# Reading the interface between a minibinder and a DUF7660 protein

How can a small helical protein cover a hydrophobic patch while also satisfying the polar and charged groups around it? That is the problem posed by this site on the DUF7660 domain-containing protein from Actinomycetes. All structures and outcomes here are computed predictions, plausible but untested by experiment.

Target sequence: MIWHDDALNQVQNREDLARFLIDLAEQIRDGRLAIENAATVDFVDSAGRWARSMDGFFSNVIGEPVPETPDWAMVAAIFRAALVYE

Starting binder: PEDFVAILLRRLDDSFRRFDRDDRRARRRVVQLARDVKFVARMNGSDEQKREIERLWREIKRLA

This is the structural model for those sequences.
Amino acid sequence: MIWHDDALNQVQNREDLARFLIDLAEQIRDGRLAIENAATVDFVDSAGRWARSMDGFFSNVIGEPVPETPDWAMVAAIFRAALVYE
Amino acid sequence: PEDFVAILLRRLDDSFRRFDRDDRRARRRVVQLARDVKFVARMNGSDEQKREIERLWREIKRLA
Repeated sequence: MIWHDDALNQVQNREDLARFLIDLAEQIRDGRLAIENAATVDFVDSAGRWARSMDGFFSNVIGEPVPETPDWAMVAAIFRAALVYE
Repeated sequence: PEDFVAILLRRLDDSFRRFDRDDRRARRRVVQLARDVKFVARMNGSDEQKREIERLWREIKRLA
């Protein structure tokens, strides 16, 4: 379990990812999660920017190198980061 | 504060206070650290920690 957040570490397969994303959407809809990137274009742009800077995040926060291949948890992490990353 | 978010906030504050203002690489590292800490604090921080990162970010983003 490499991630700083247990919710991400629990995303181990395609069904876990689906559940994670649907729940994330409910949190936004219900106002339980404040986001910075509400427009689709801003969300997509932020996802790309975070993916480019992910090595810094792993170094600064996790203390591990970026995995050579993404797993399901990394996909979940990109979606979550894209909501708030500026 | 003993928790992970508190450690990151302290590290960010220390880095921002100490970096060489004339070194473009050091500036970029501080800004990048701020972005990473902001993400973690927004997702995992207490209300107080969220306020602290927003305060720091208002100052640090001017370097970007």

The binder's second helix lays Phe39 against target Trp50, Phe57, Ala81 and Val84. Around this patch, binder Arg11 and Asp36 hydrogen-bond to target Asn60, while binder Lys38 and Arg42 pair with target Glu86 and Glu36, respectively.

Every change is in the binder. Each mutant is made from, and compared with, the best design so far, called the template.

## The hydrophobic patch and its surroundings

Q: Do p.Asp36Glu, p.Lys38Glu, p.Phe39Tyr and p.Arg42Glu together do anything to binding?

A: Yes, they are predicted to weaken it. The mutant cannot be placed reliably, but glutamates replacing the partners of target Glu86 and Glu36 plausibly turn attraction into repulsion.

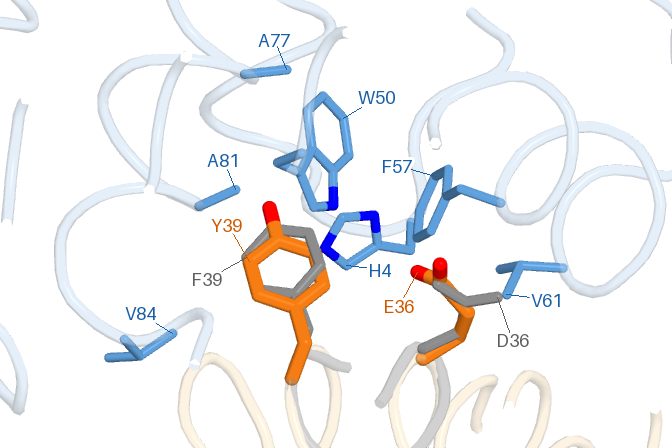
Changes p.Phe39Tyr and p.Asp36Glu, old side chains gray and new ones orange, with target residues including Trp50 and Phe57 in blue. These views use one predicted model apiece and draw its polar contacts as dashes; the discussion ignores those that don't recur across predictions.

Q: How does p.Phe39Leu affect recognition of the target?

A: Predicted recognition improves greatly, and this mutant becomes the template. Leucine still meets target Trp50, Phe57 and Ala81, exchanging Val84 for Tyr85. Binder Arg42 moves its salt bridge from target Glu36 to Glu86 and bonds to the Val84 backbone, while binder Arg35 no longer sits near the like-charged target Arg49. The smaller side chain may let this particular helix settle more comfortably.

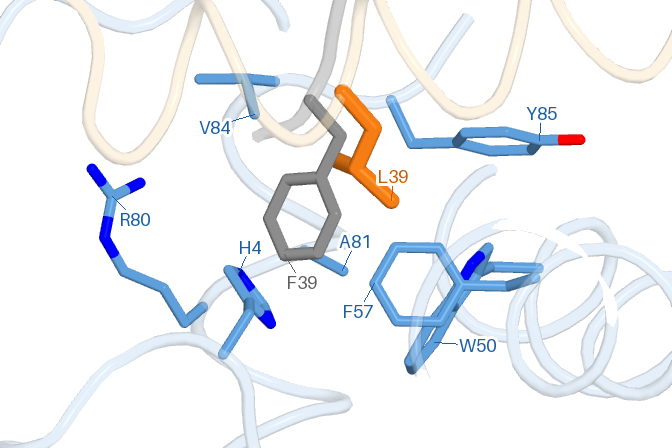
Change p.Phe39Leu among target Trp50, Phe57, Ala81 and Tyr85.

Q: True or false: combining p.Phe4Val, p.Leu33Met, p.Asp36Pro and p.Arg42Lys would favor binding.

A: False; it is predicted to disfavor binding. Binder positions 36 and 11 lose their hydrogen bonds to target Asn60, and Val4, in the first helix, only grazes target His4. Proline may also strain the second helix, though no single cause is isolated.

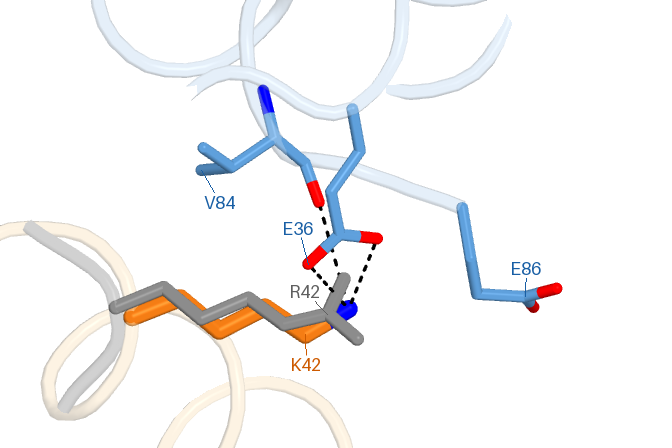
Change p.Arg42Lys beside target Glu36, Val84 and Glu86.

## The polar rim

Q: Would a mutant with p.Arg11Lys, p.Asp22Gly, p.Arg42Lys and p.Asn44Gln be preferred over the template?

A: No, the template is expected to bind better. Binder Gln44 loses asparagine's hydrogen bonds to target His4 and Asp5. Binder Lys11 holds only the backbone of target Asn60, and Lys42 pairs with target Glu36 instead of Glu86. Loop position 22 makes no lasting contact either way.

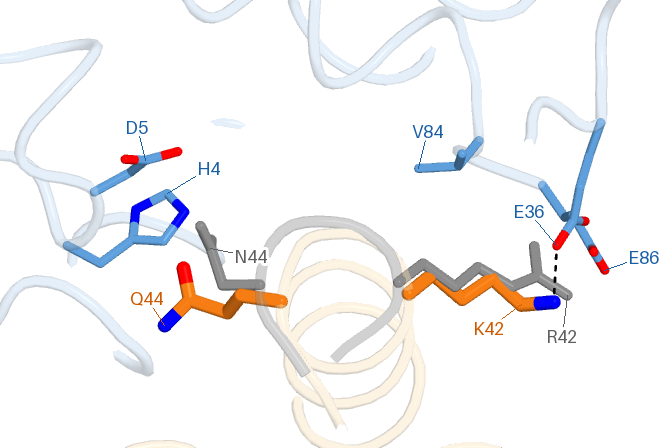
Changes p.Arg42Lys and p.Asn44Gln with target His4, Asp5, Glu36 and Glu86.

Q: Are p.Leu33Gln, p.Arg35Tyr, p.Asp36Arg and p.Leu39Val together good or bad news for binding?

A: Very bad news, the predictions say. No dependable bound arrangement emerges, so the cause is uncertain. In the template, binder Leu33 and Asp36 meet target Asn60 and Leu39 covers the patch, so both regions may be disturbed.

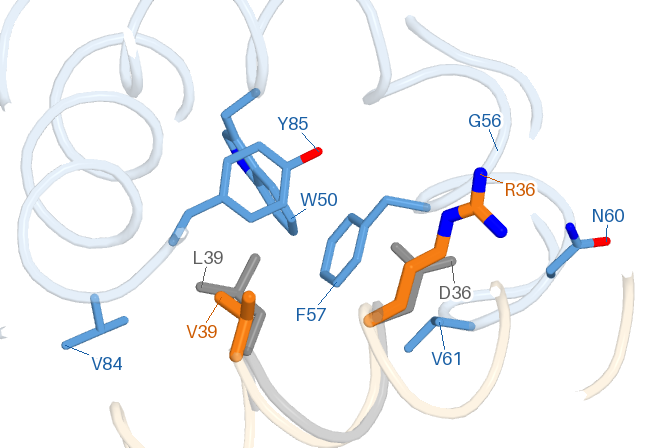
Changes p.Asp36Arg and p.Leu39Val with target Trp50, Phe57 and Asn60.

Q: Is a mutant with p.Arg11Lys, p.Arg21Pro, p.Lys38Arg and p.Arg42Lys a weaker or stronger partner?

A: Apparently neither, as modelled, so the template stays. Binder Arg38 and Lys42 preserve the salt bridges to target Glu86, and Lys42 adds one to target Glu36. Binder Lys11 retains only the bond to the target's Asn60 backbone, and loop position 21 stays off the interface. Keeping the charges seems sufficient here.

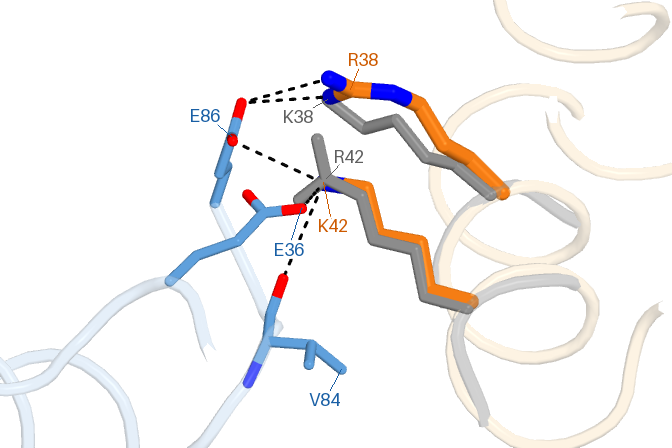
Changes p.Arg42Lys and p.Lys38Arg near target Glu36, Val84 and Glu86.

Q: Does p.Asn44Ser do anything to binding?

A: Yes, it weakens predicted binding. Asparagine, at the end of the second helix, hydrogen-bonds to target His4 and Asp5. In this template the shorter serine hardly reaches them, which probably explains the cost.

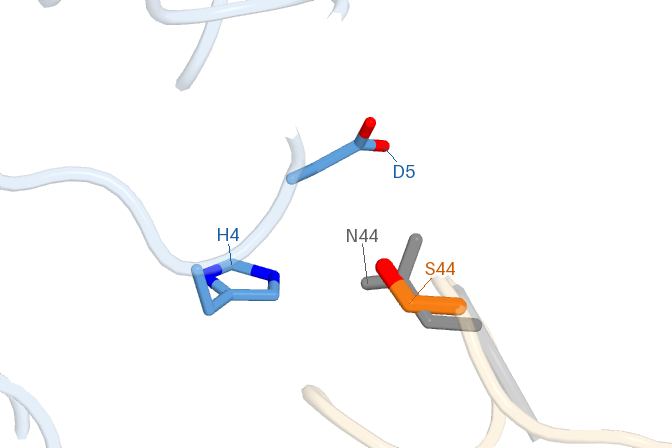
Change p.Asn44Ser beside target His4 and Asp5.

Q: What do p.Phe4Ser, p.Arg11Leu, p.Arg35Lys and p.Lys38Ile together do to recognition?

A: Computed recognition suffers. Binder Ser4 gives up the packing against target His4 and Val61. Nonpolar Leu11 and Ile38 cannot supply the hydrogen bonds to target Asn60 or the salt bridge to target Glu86. Binder position 35 remains marginal.

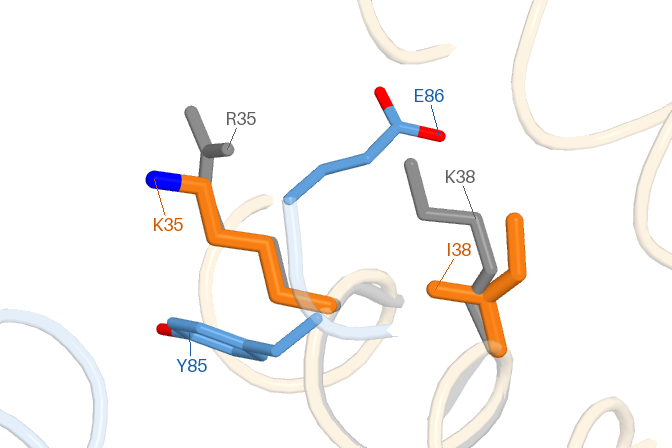
Changes p.Arg35Lys and p.Lys38Ile with target Tyr85 and Glu86.

## Along the second helix

Q: True or false: combining p.Leu39Asn, p.Val40Ile, p.Arg42Leu and p.Asn44Arg would favor binding.

A: False; it is predicted to disfavor binding strongly. The mutant's placement is too uncertain to read contacts from. Likely liabilities are a polar amide facing target Trp50 and Phe57, and the removal of a positive partner for target Glu86.

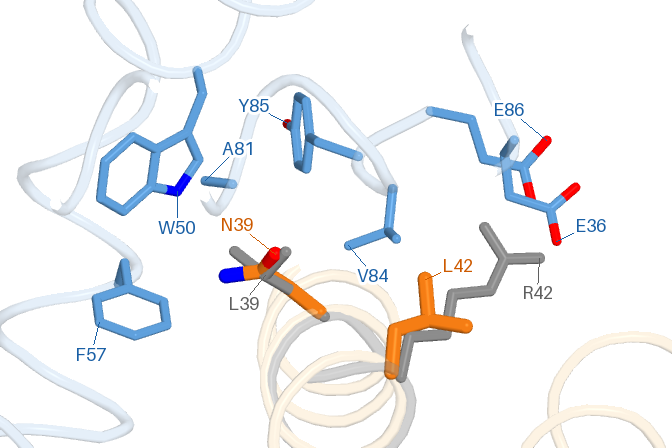
Changes p.Leu39Asn and p.Arg42Leu, overlaid on the template's pose, with target Trp50, Phe57 and Glu86.

Q: Would the p.Leu33Ser mutant be preferred over the template?

A: No, the template is expected to bind far better. Leucine rests against target Asn60, whereas serine scarcely brushes it, and binder Arg11 loses its hydrogen bonds to that residue too. Leucine's bulk may help hold this polar network in place.

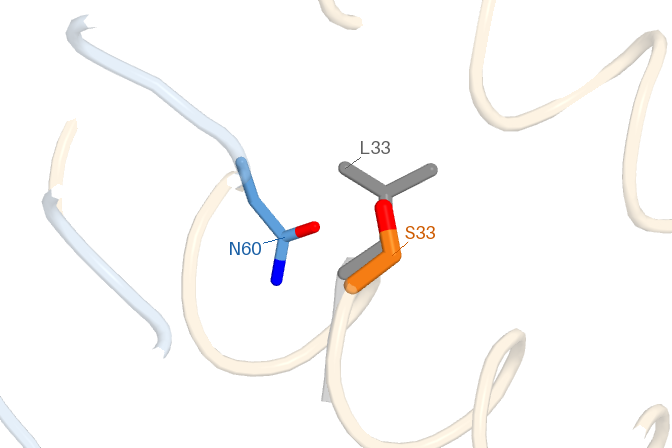
Change p.Leu33Ser next to target Asn60.

Q: Are p.Arg29Asn, p.Arg35His, p.Leu39Phe and p.Asn44Ser together good or bad news for binding?

A: Good news, the predictions say, and this mutant becomes the template. Binder His35 lies against target Tyr85, which arginine only skimmed. Binder Phe39 keeps target Trp50, Phe57 and Ala81, trading Tyr85 for His4 and Arg80. Binder Ser44 now manages a hydrogen bond to target Asp5, and Arg42 pairs with target Glu36 again. Position 29 has no stable contact before or after.

Phenylalanine at 39 and serine at 44 each fare worse in the earlier single comparisons, so their value seems to depend on their neighbors. No one change can take the credit.

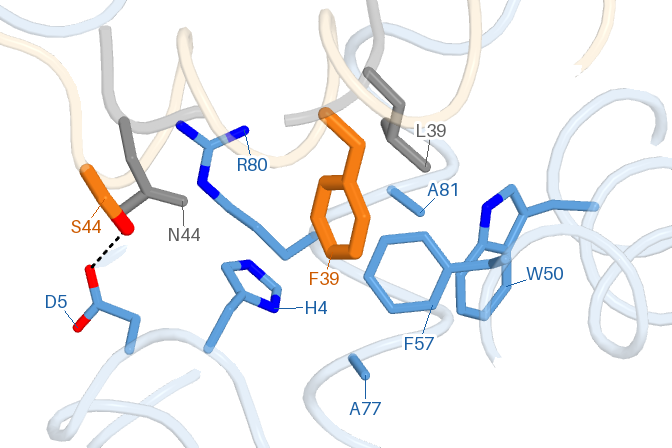
Changes p.Leu39Phe and p.Asn44Ser with target His4, Asp5, Trp50, Phe57 and Arg80.

## The third helix and the target's C-terminus

Q: Is a mutant with p.Phe4Ile, p.Gln32His, p.Lys38Tyr and p.Trp57His a weaker or stronger partner?

A: Much weaker, as modelled. Binder Tyr38 gains a hydrogen bond to target Glu36 but forfeits the salt bridge to Glu86, which binder His57, unlike tryptophan, hardly reaches. Binder positions 4 and 32 also let go of target Val61 and Gly56, respectively. These losses probably add up.

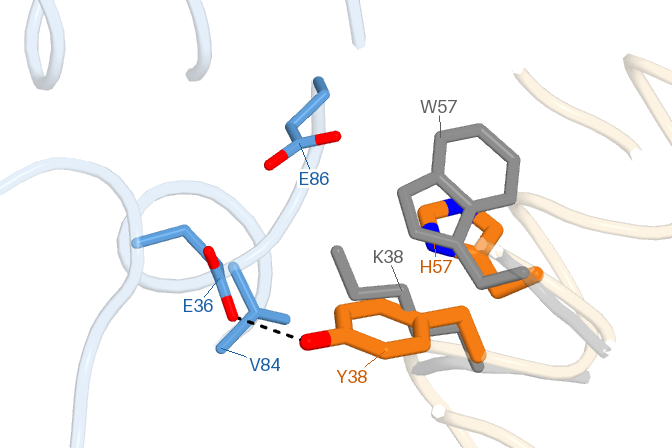
Changes p.Lys38Tyr and p.Trp57His with target Glu36, Val84 and Glu86.

Q: Does p.Lys61Leu do anything to binding?

A: Yes, it sharply weakens predicted binding, leaving no trustworthy bound structure. This third-helix lysine only grazes target Glu86, so direct contacts do not explain the size of the effect. Longer-range attraction to that acidic chain end might contribute.

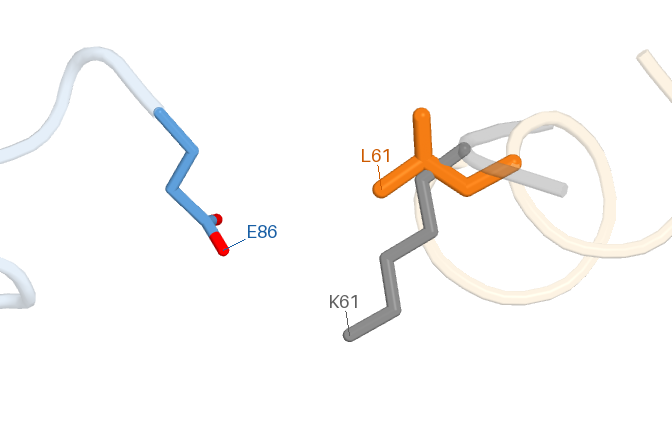
Change p.Lys61Leu, overlaid on the template's pose, near target Glu86.

Q: How does p.Trp57Ile affect recognition?

A: Computed recognition suffers. Tryptophan both leans on target Glu86 and hydrogen-bonds to it, whereas isoleucine makes no persistent contact. The indole's reach and its NH donor probably both help.

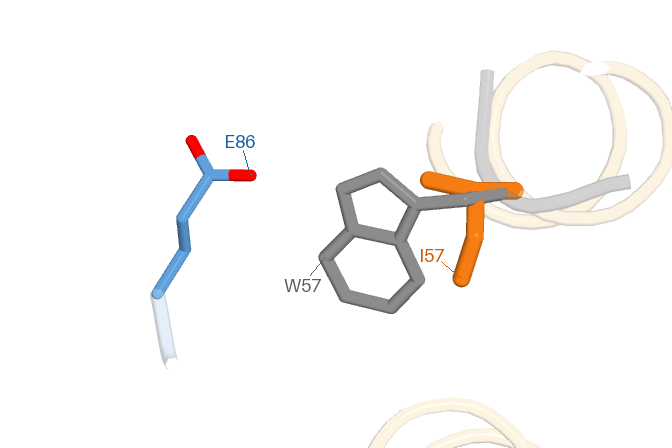
Change p.Trp57Ile beside target Glu86.

## The flanks of the patch

Q: True or false: combining p.Phe4Ala, p.His35Ile, p.Phe39Leu and p.Arg42Asp would favor binding.

A: False; it is predicted to disfavor binding strongly. Binder Ala4 and Ile35 lose touch with target Val61 and Tyr85, respectively. Binder Asp42 drops arginine's salt bridge to target Glu36 and its bond to the Ala34 backbone. Binder Leu39 still covers the patch, so the damage may lie mainly elsewhere.

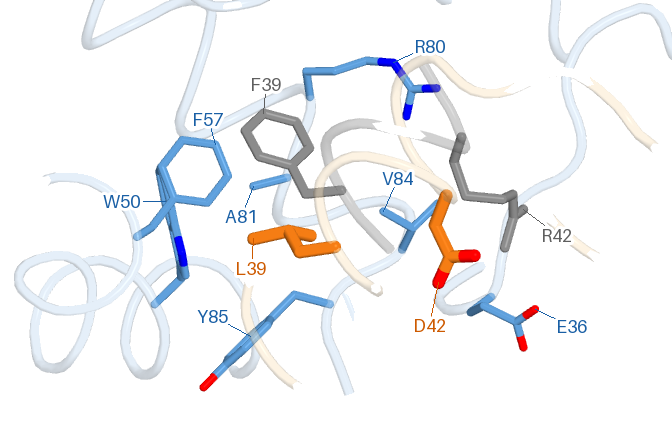
Changes p.Phe39Leu and p.Arg42Asp with target Glu36, Trp50, Phe57 and Val84.

Q: Would a mutant with p.Phe4Leu, p.Phe19Val, p.His35Arg and p.Arg42Lys be preferred over the template?

A: No, the template is expected to bind better. Binder Arg35 still meets target Tyr85 but brings positive charge near target Arg49, a possible repulsion. Binder Lys42 keeps the salt bridge to target Glu36 yet loses the bond to the Ala34 backbone. Binder position 4 shifts from target Val61 to His4, and loop position 19 stays out of contact.

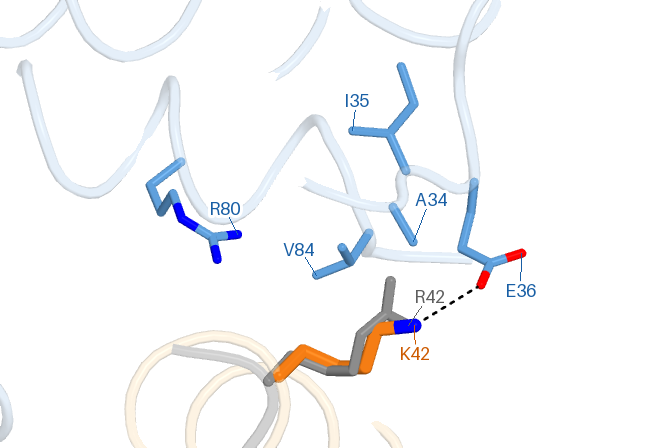
Change p.Arg42Lys with target Ala34, Glu36, Arg80 and Val84.

## The whole interface

The best design carries p.Arg29Asn, p.Arg35His and p.Asn44Ser, with position 39 back at phenylalanine. It is predicted to bind far better than the starting binder, and its interface is modelled with confidence.

Final binder: PEDFVAILLRRLDDSFRRFDRDDRRARRNVVQLAHDVKFVARMSGSDEQKREIERLWREIKRLA

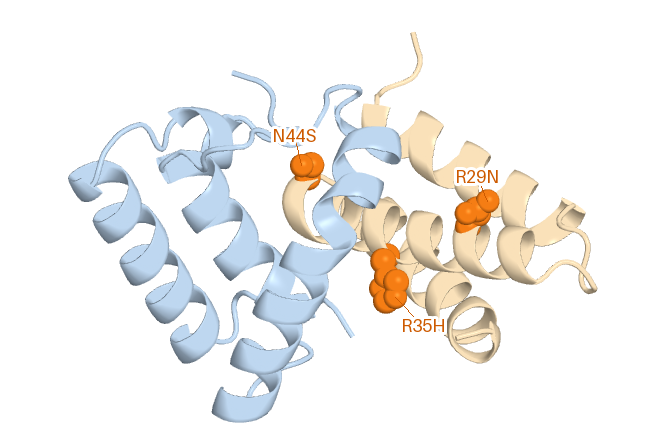
The final complex, target pale blue and binder pale orange, with side chains that differ from the start as orange spheres.

At the center, the predictions favor phenylalanine or leucine at binder position 39, depending on its neighbors, against target Trp50, Phe57 and Ala81. Binder Val40, Met43 and Phe4 extend the hydrophobic contact. Around target Asn60, they favor binder Leu33 for packing, with Arg11 and Asp36 for hydrogen bonds.

Toward target Glu36 and Glu86, they favor positive side chains at binder positions 38, 42 and 61, plus tryptophan at 57. Histidine at binder position 35 appears to suit target Tyr85, and position 44 does best with a small polar side chain that reaches target Asp5.

The predictions argue against shrinking binder Leu33 to serine or making Trp57 or Lys61 aliphatic. Less certainly, because the evidence comes from combined changes, they also discourage acids at 38 or 42, a polar residue at 39, proline at 36, small side chains at 4, and a positive charge at 35 that approaches target Arg49.